Changes to a minibinder against a Roseburia intestinalis DUF1492 protein

The target was the DUF1492 domain-containing protein from Roseburia intestinalis: MHKRLYAVQEAEVQKDIKRKLERYRKLMEMAKELQKQADELENRAEAVGSKRITDMPRGGNHMTTEDLIVKKADIEKRRDIFLRRAADEKRIVQQYIDTVESPKHNRLLCGIYLEDLSVNEIAEKEGYSVRQEWRIYKEAHEMVNID

The starting binder was: SDEEFGEEFEDFLDSASDMADRAAELLADYLNNDLGLNVDIDEDVFPNRSSVLSEDAMIIDFFVETDDGLLSYSVRVDRDGATITGKGRRVRQ

Folding the sequences together gives this model.
């Protein structure tokens, strides 16, 4: 006989668990976006640098090659800050996942939160239907113990 | 690592979680109120993948269990609100 008093507390705990497990992946996603922005600035700087000087306005509304390089450096510094924090968070997320003893549930959590796989991609790798993988997903989050 | 920007990271992570919640709520509302489906947000709507577009914007892909099978939807969330950007594609199994 399960007591229903746990239903409200379990929902709040499950929401907290998901937020903790997502921290590494979300920081890595932001770092990847910053890298994309840095690459775009590099491409713009190459385009500006290849134009004839007489075709290139100075000041005004256009960024010079130097302006683009400075902005790119700022973006790269920010990316590195996110990568550094992500490395710390990865260890914590791994520790939470390690509380799950079931191998198939553990592998699903690793795939989602550490390896940046979609539920669909994990289902394909494991030979499960997407519906089966969704059931495993819900079960896995119920198994995580946050100390 | 020797450098931490705790408050900035916590603000980002909280914002990302809020955006994901809003995306799921928008999708469930659309499916139930605009399309007349009877989906349960906790049982029939589940995240497949997300992508960060900026500190203030995300795209989240969802699978949705419906009577017509498993469908995929995409939701963009940003400061201005949330918008369904990919609608009702069948999920290949």

All structures were modelled, and the binding outcomes drawn from them are predictions rather than measurements.

In round 1, the E4M/E8D/E10R/S50V form was predicted to grip the target far less tightly than the starting design, which remained the incumbent. In the binder's first helix, Glu8 had formed a salt bridge with target Arg78, and Glu10 with target Arg23 and Arg85. Neither replacement kept a steady contact, and position 4 never had one. In the first strand, Val50 lost the serine's hydrogen bond to target Glu29. Placing a positive charge near the arginines through E10R was a plausible cause, though it was not tested alone.

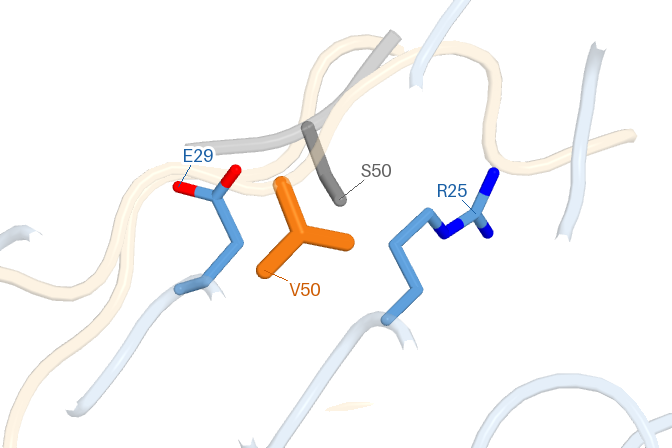
S50V beside target Arg25 and Glu29, with the old side chain in gray, the new one in orange and target residues in blue. Throughout, dashed lines are the polar contacts of just the one model drawn; the discussion ignores those that don't recur across predictions.

Given A16E/E43D/F63P/L70I in round 2, the model expected greatly diminished binding, and the incumbent stayed. Binder Ala16 had rested against target Lys26, Phe63 against target Asn120 and Val130, and Leu70 against that same valine, while Glu43 grazed target Lys138. The variant could not be placed reliably on the target, so its contacts were unknown. Proline lacks a backbone amide hydrogen and may have disrupted the binder's second strand.

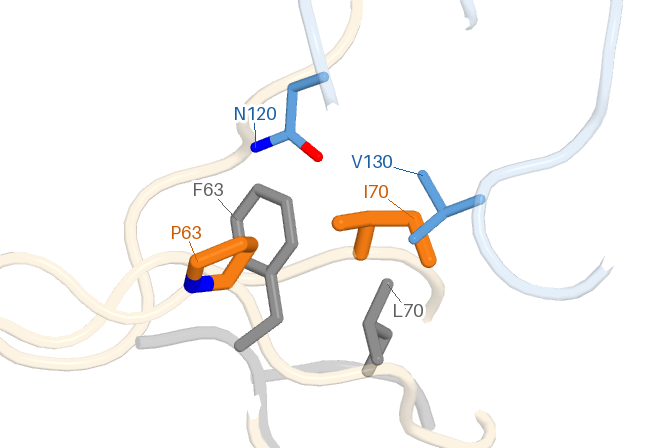
F63P and L70I with target Asn120 and Val130.

Round 3 entered D2Y/E3D/N48H/G69E, and the predicted verdict was an impaired binder, which was set aside. Binder Asn48 had hydrogen-bonded to the backbone of target Val119 and Asn120, whereas histidine only brushed that region, perhaps fitting it less well. Binder position 2 traded a salt bridge with target Arg84 for packing against target Ile81. Its position 3 stayed out of steady contact, and position 69 still only skimmed target Arg131.

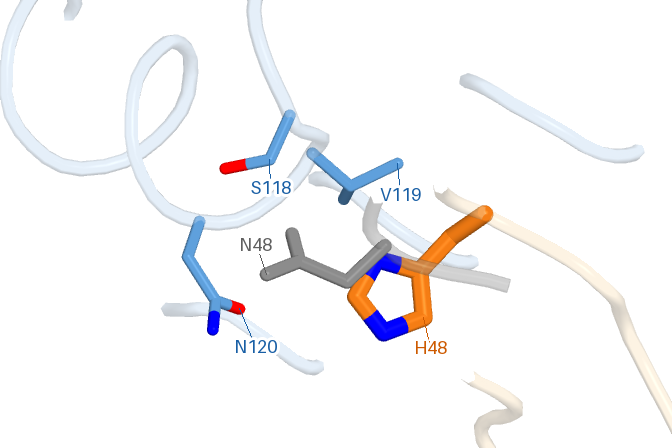
N48H with target Ser118, Val119 and Asn120.

In round 4, the F9I form was predicted to grip the target more tightly and became the incumbent. In the binder's first helix, Ile9 lay against target Ile81, Phe82 and Arg85, just as phenylalanine had. The gain belonged to this single change, but the unchanged partners did not explain it. A smaller aliphatic side chain may have fitted this largely nonpolar patch more comfortably than a ring.

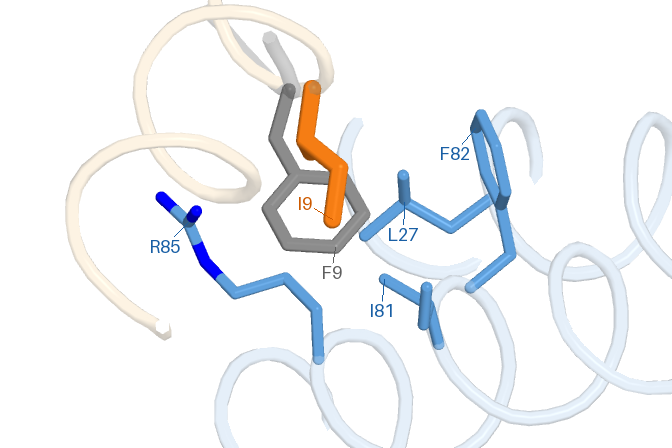
F9I with target Leu27, Ile81, Phe82 and Arg85.

Given A16N/F46A/P47A/F63E in round 5, the model expected essentially unaltered binding, so the incumbent stood. Binder Glu63 gave up the ring's contacts with target Val130 and Trp134 but hydrogen-bonded to target Ser118 and the backbone of Val119 and Asn120, where binder Asn48 lost its hold. Binder Ala46 still met target Trp134 and exchanged Lys138 for Tyr137. Binder Asn16 and the Ala47 backbone added hydrogen bonds to target Lys26 and Arg25, respectively. New polar contacts may have offset the lost aromatic surface.

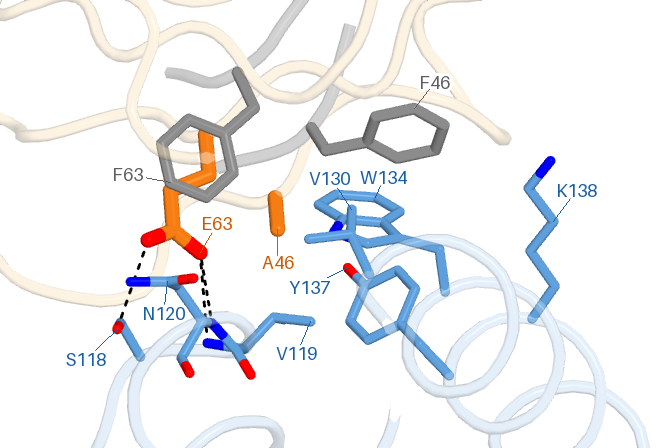
F63E and F46A with target Ser118, Val119, Asn120, Val130, Trp134 and Tyr137.

For F5Y/A16V/I41V/V52I in round 6, the computed verdict was an equivalent binder, and nothing was carried forward. Binder Tyr5 and Val16 retained their predecessors' packing against target Ile81 and Lys26, respectively, and loop position 41 still had no steady partner. Binder Ile52 left target Met30 but added a backbone hydrogen bond to target Glu29. These conservative changes seemed to preserve much the same fit.

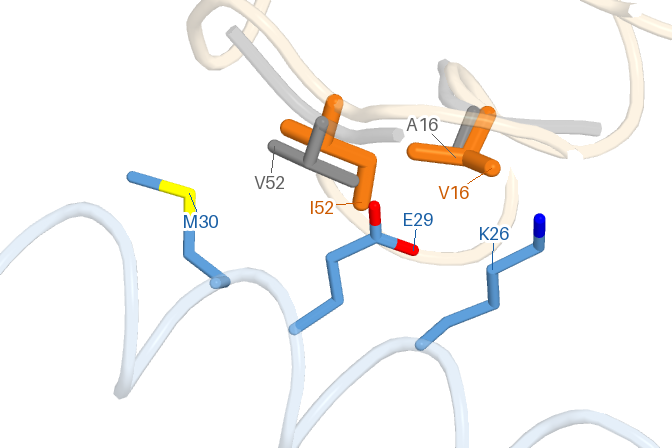
V52I and A16V with target Lys26, Glu29 and Met30.

In round 7, the S54G form was predicted to grip about as tightly as the incumbent and was not kept. Ser54, in the binder's first strand, had only grazed target Met30, while glycine made a backbone hydrogen bond to target Glu33. Losses elsewhere, including the salt bridge from binder Glu43 to target Lys138, may have cancelled that gain.

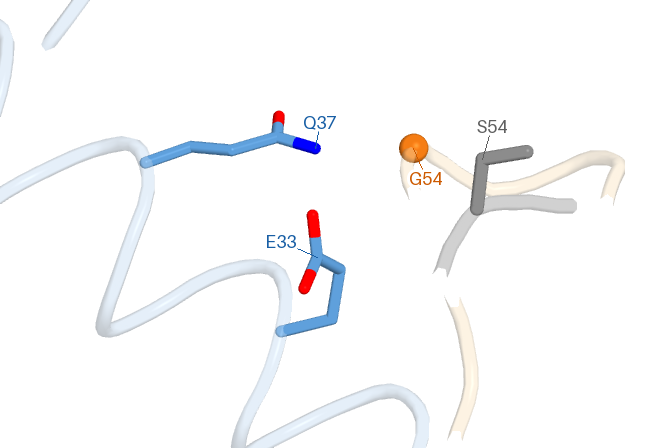
S54G with target Glu33 and Gln37.

Given E8I/I9V/T66I/L70I in round 8, the model expected improved binding, and all four changes passed into the new incumbent. Binder position 8 exchanged its salt bridge with target Arg78 for packing against target Phe82. Binder Val9 kept target Phe82 and Arg85 and met Leu27 in place of Ile81.

In the binder's second and third strands, Ile66 made a backbone hydrogen bond to target Arg131, where threonine had no steady contact, and Ile70 reached target Arg131 as well as Val130. Branched hydrophobic side chains plausibly suited both regions, but no single change could be credited.

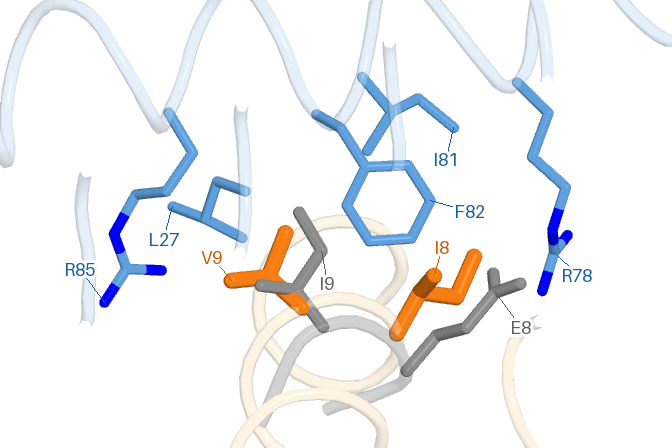
I9V and E8I with target Leu27, Arg78, Ile81, Phe82 and Arg85.

Round 9 entered F12L/F46Y/M58W/I66Y, and the predicted verdict was a severely impaired binder, leaving the incumbent in place. Binder Leu12 kept target Met30 and Phe82 but no longer reached Lys26 or Leu27, and binder Tyr66 lost the backbone bond to target Arg131. Binder Tyr46 added a hydrogen bond to target Lys138, and Trp58 spread from target Lys26 onto Glu29 and Met30. Thinner packing along the first helix, also seen at binder Ile8 and Val9, may have outweighed those additions.

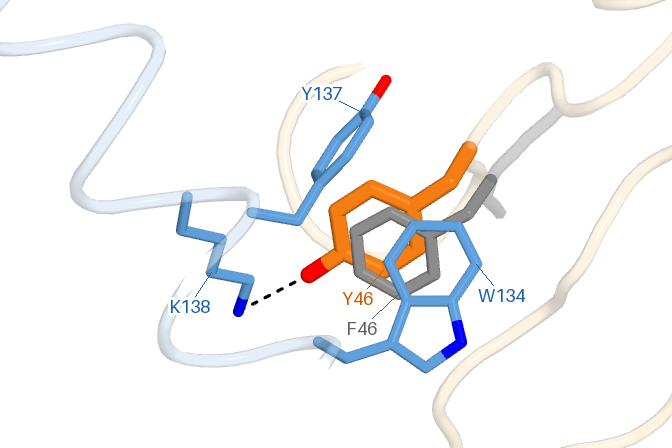
F46Y with target Trp134, Tyr137 and Lys138.

In round 10, the S54G form of the newer incumbent was predicted to grip about as tightly as its parent and was dropped. Binder Gly54 again replaced a faint contact with target Met30 by a backbone hydrogen bond to target Glu33. This time binder Phe63 and Ile70 slipped off target Val130, so the local gain again came with losses elsewhere.

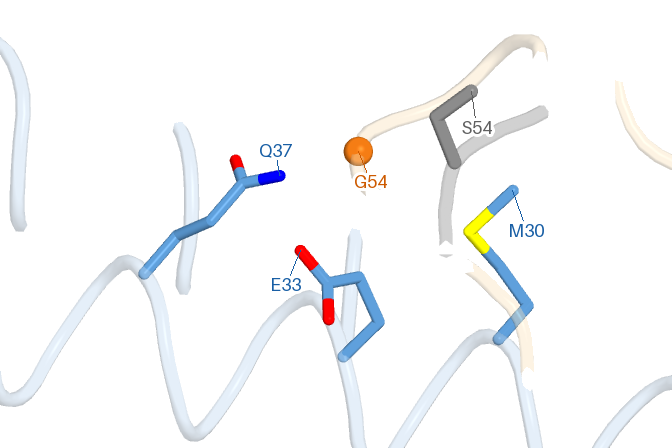
S54G with target Met30, Glu33 and Gln37.

Given I8M/L13S/N48D/R49Q in round 11, the model expected diminished binding, and the incumbent held. Binder Leu13 had nestled against target Arg23 and Leu27, which the small, polar serine scarcely reached. Binder Gln49 kept the hydrogen bond to the target's Asp116 backbone but, being neutral, lost the salt bridge to Glu121. These losses probably mattered, since binder Asp48 still bonded to the target's Val119 backbone and binder Met8 extended its packing from target Phe82 to Arg78 and Ile81.

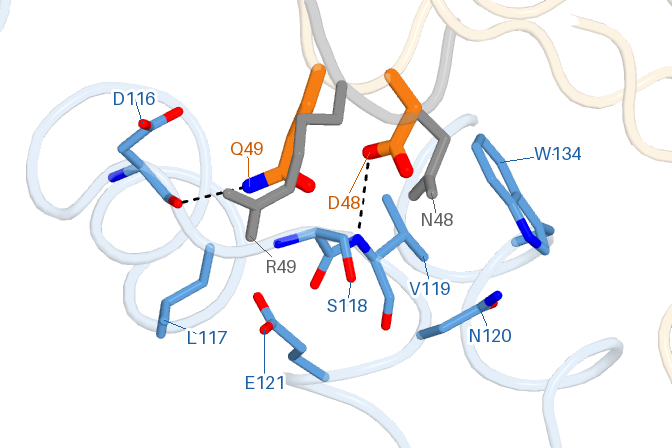
R49Q and N48D with target Asp116, Ser118, Val119, Asn120 and Glu121.

For F5Y/E10M/F46M/S50Y in round 12, the computed verdict was an impaired binder, which was not adopted. Binder Met10 could not replace the glutamate's salt bridges to target Arg23 and Arg85. Binder Met46 stayed on target Trp134 and Tyr137 but traded Lys138 for Val119. Binder Tyr5 added target Arg84, and Tyr50 settled against target Glu22, Arg25 and Lys26, where serine had made little contact. As in round 1, removing the acid at position 10 was a likely contributor.

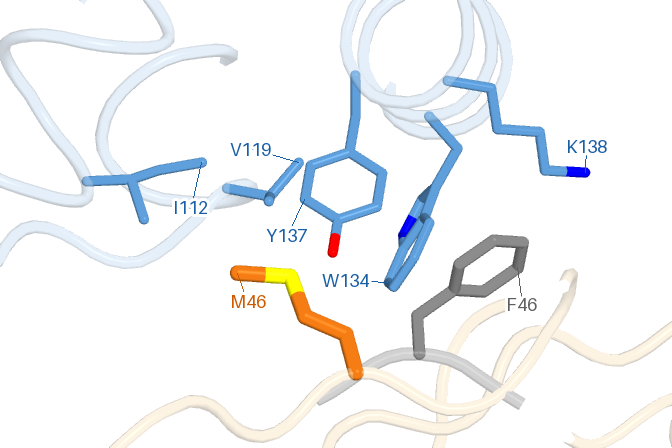
F46M with target Val119, Trp134, Tyr137 and Lys138.

In round 13, the D21E form was predicted to grip about as tightly as the incumbent, which stayed. Asp21, in the binder's first helix, had paired with target Arg19, while the longer glutamate only brushed target Lys15. Either that salt bridge contributed little, or small gains at binder Asn48 and Arg49 made up for it.

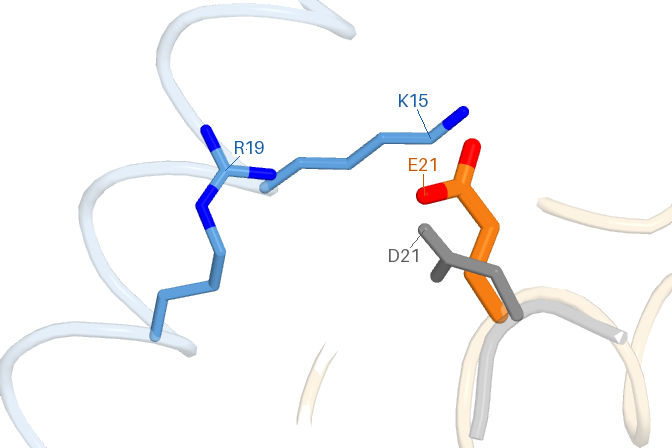
D21E with target Lys15 and Arg19.

Given D21N/S54Y/E55D/F63L in round 14, the model expected diminished binding, and the changes were discarded. Binder Glu55 had reached from a loop to lie against target Met30 and pair with Arg78, and the shorter aspartate did neither. Binder Leu63 kept target Trp134 but lost Asn120 and Val130. Binder Asn21 lost the bridge to target Arg19, while Tyr54 gained a backbone bond to target Glu33. Similar shifts at 21 and 54 had been neutral before, making 55 and 63 the likelier causes.

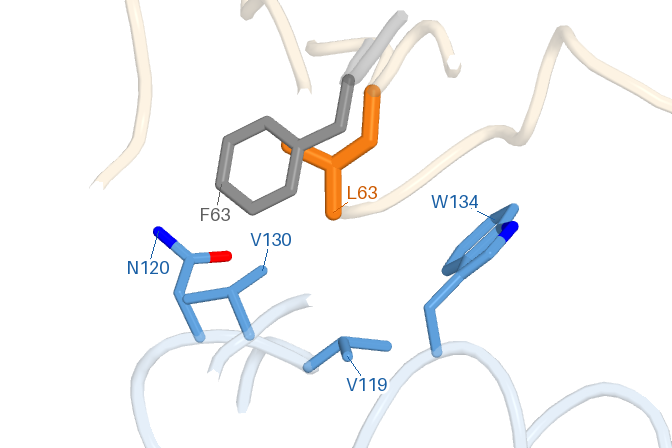
F63L with target Val119, Asn120, Val130 and Trp134.

Round 15 entered E43D, and the predicted verdict was an equivalent binder, so the incumbent remained. Both acids at this binder loop position made a backbone hydrogen bond to target Lys138. A contact made through the main chain presumably depended little on side-chain length.

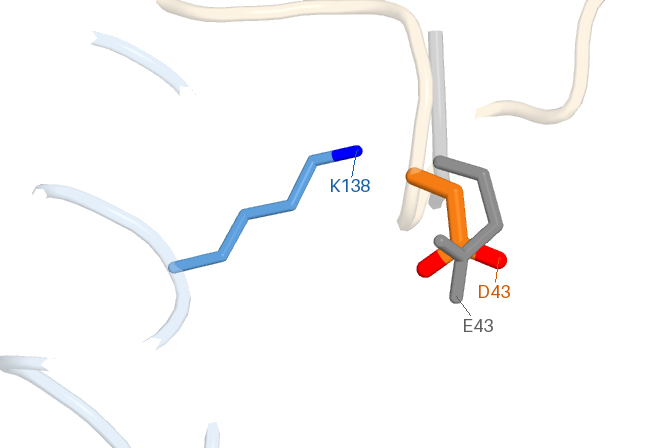
E43D with target Lys138.

In round 16, the Q93D form was predicted to grip about as tightly as the incumbent and was not retained. The binder's last residue went from skimming target Ser129 and Arg131 to forming a salt bridge with that arginine. An ion pair at a chain end, probably mobile and exposed to water, may have been worth little.

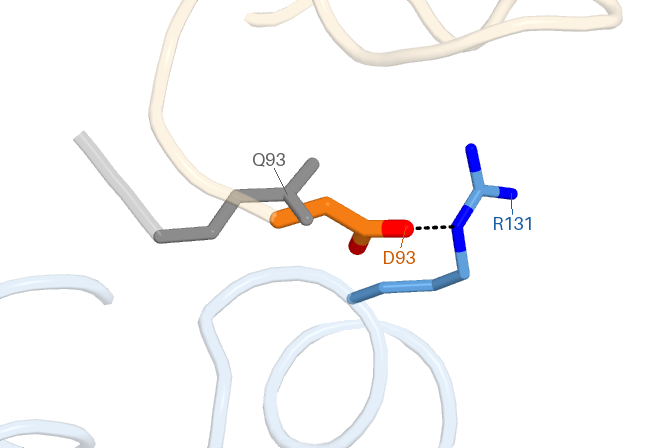
Q93D with target Arg131.

Given F5M/A16W/S50R/I66D in round 17, the model expected greatly diminished binding, and the incumbent stood. Binder Arg50, replacing a serine with only faint contacts, paired with target Glu22 but sat close to the positive target Arg25 and Lys26. Binder Asp66 lost the backbone bond to target Arg131. Binder Met5 still met target Ile81 and Trp16 leaned more fully on target Lys26, while binder Ile8 and Val9 lost packing. Charge repulsion, a displaced helix and the loss at 66 could each have contributed.

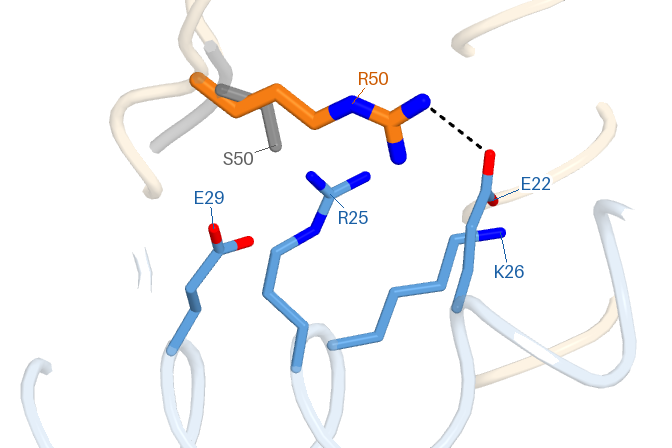
S50R with target Glu22, Arg25, Lys26 and Glu29.

For F12W in round 18, the computed verdict was an equivalent binder, and the incumbent was kept. Binder Trp12 retained target Lys26, Met30 and Phe82 but lost Leu27. Target Lys26 gained contacts with binder Leu13 and Ser17 and lost binder Met58. The site apparently accommodated a larger ring without benefiting from it.

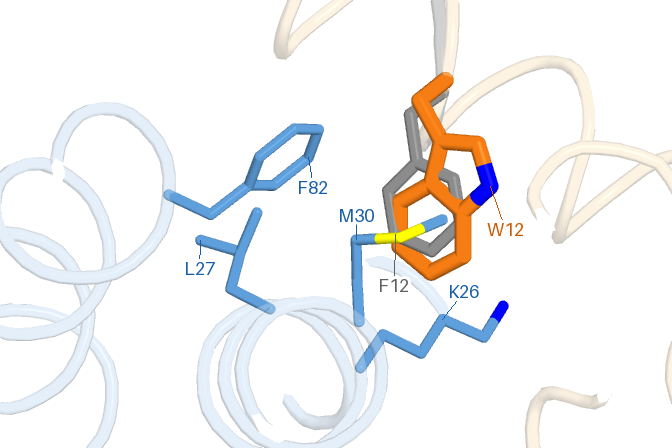
F12W with target Lys26, Leu27, Met30 and Phe82.

The best design overall was the incumbent from round 8, carrying E8I/F9V/T66I/L70I relative to the start. It was predicted to bind far better than the starting design, and its interface was modelled with confidence.

Its sequence was: SDEEFGEIVEDFLDSASDMADRAAELLADYLNNDLGLNVDIDEDVFPNRSSVLSEDAMIIDFFVEIDDGILSYSVRVDRDGATITGKGRRVRQ

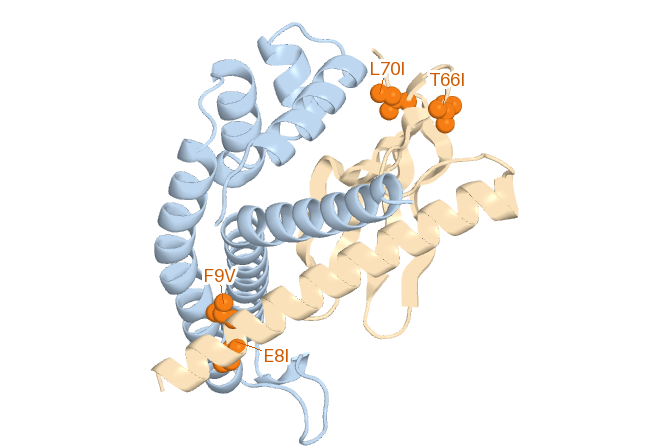
The final complex, with the target in pale blue, the binder in pale orange and the side chains that differ from the start as orange spheres.

Along the binder's first helix, the predictions favored hydrophobic side chains facing target Leu27, Met30, Ile81 and Phe82. That meant a compact branched residue at binder position 9, the only site where a lone change helped, together with isoleucine at 8, an aromatic ring at 12 and leucine at 13. Around that patch they favored binder Glu10 opposite target Arg23 and Arg85, and binder Glu55 opposite target Arg78.

On the strands, the predictions favored binder Asn48 and Arg49 for polar contacts with the target stretch from Asp116 to Glu121, and binder Ile66 and Ile70 beside target Val130 and Arg131. Binder Phe46 and Phe63 covered target Trp134, although both rings were dispensable in a variant that gained hydrogen bonds.

The changes to avoid, all inferred from rounds with several at once, were removing the acid at binder position 10, shrinking 12, 13 or 55, neutralizing 49, placing a positive charge at 50 or proline at 63, and putting tyrosine or aspartate at 66. An extra hydrogen bond or salt bridge at the margins, as at 54 or 93, did not by itself improve predicted binding.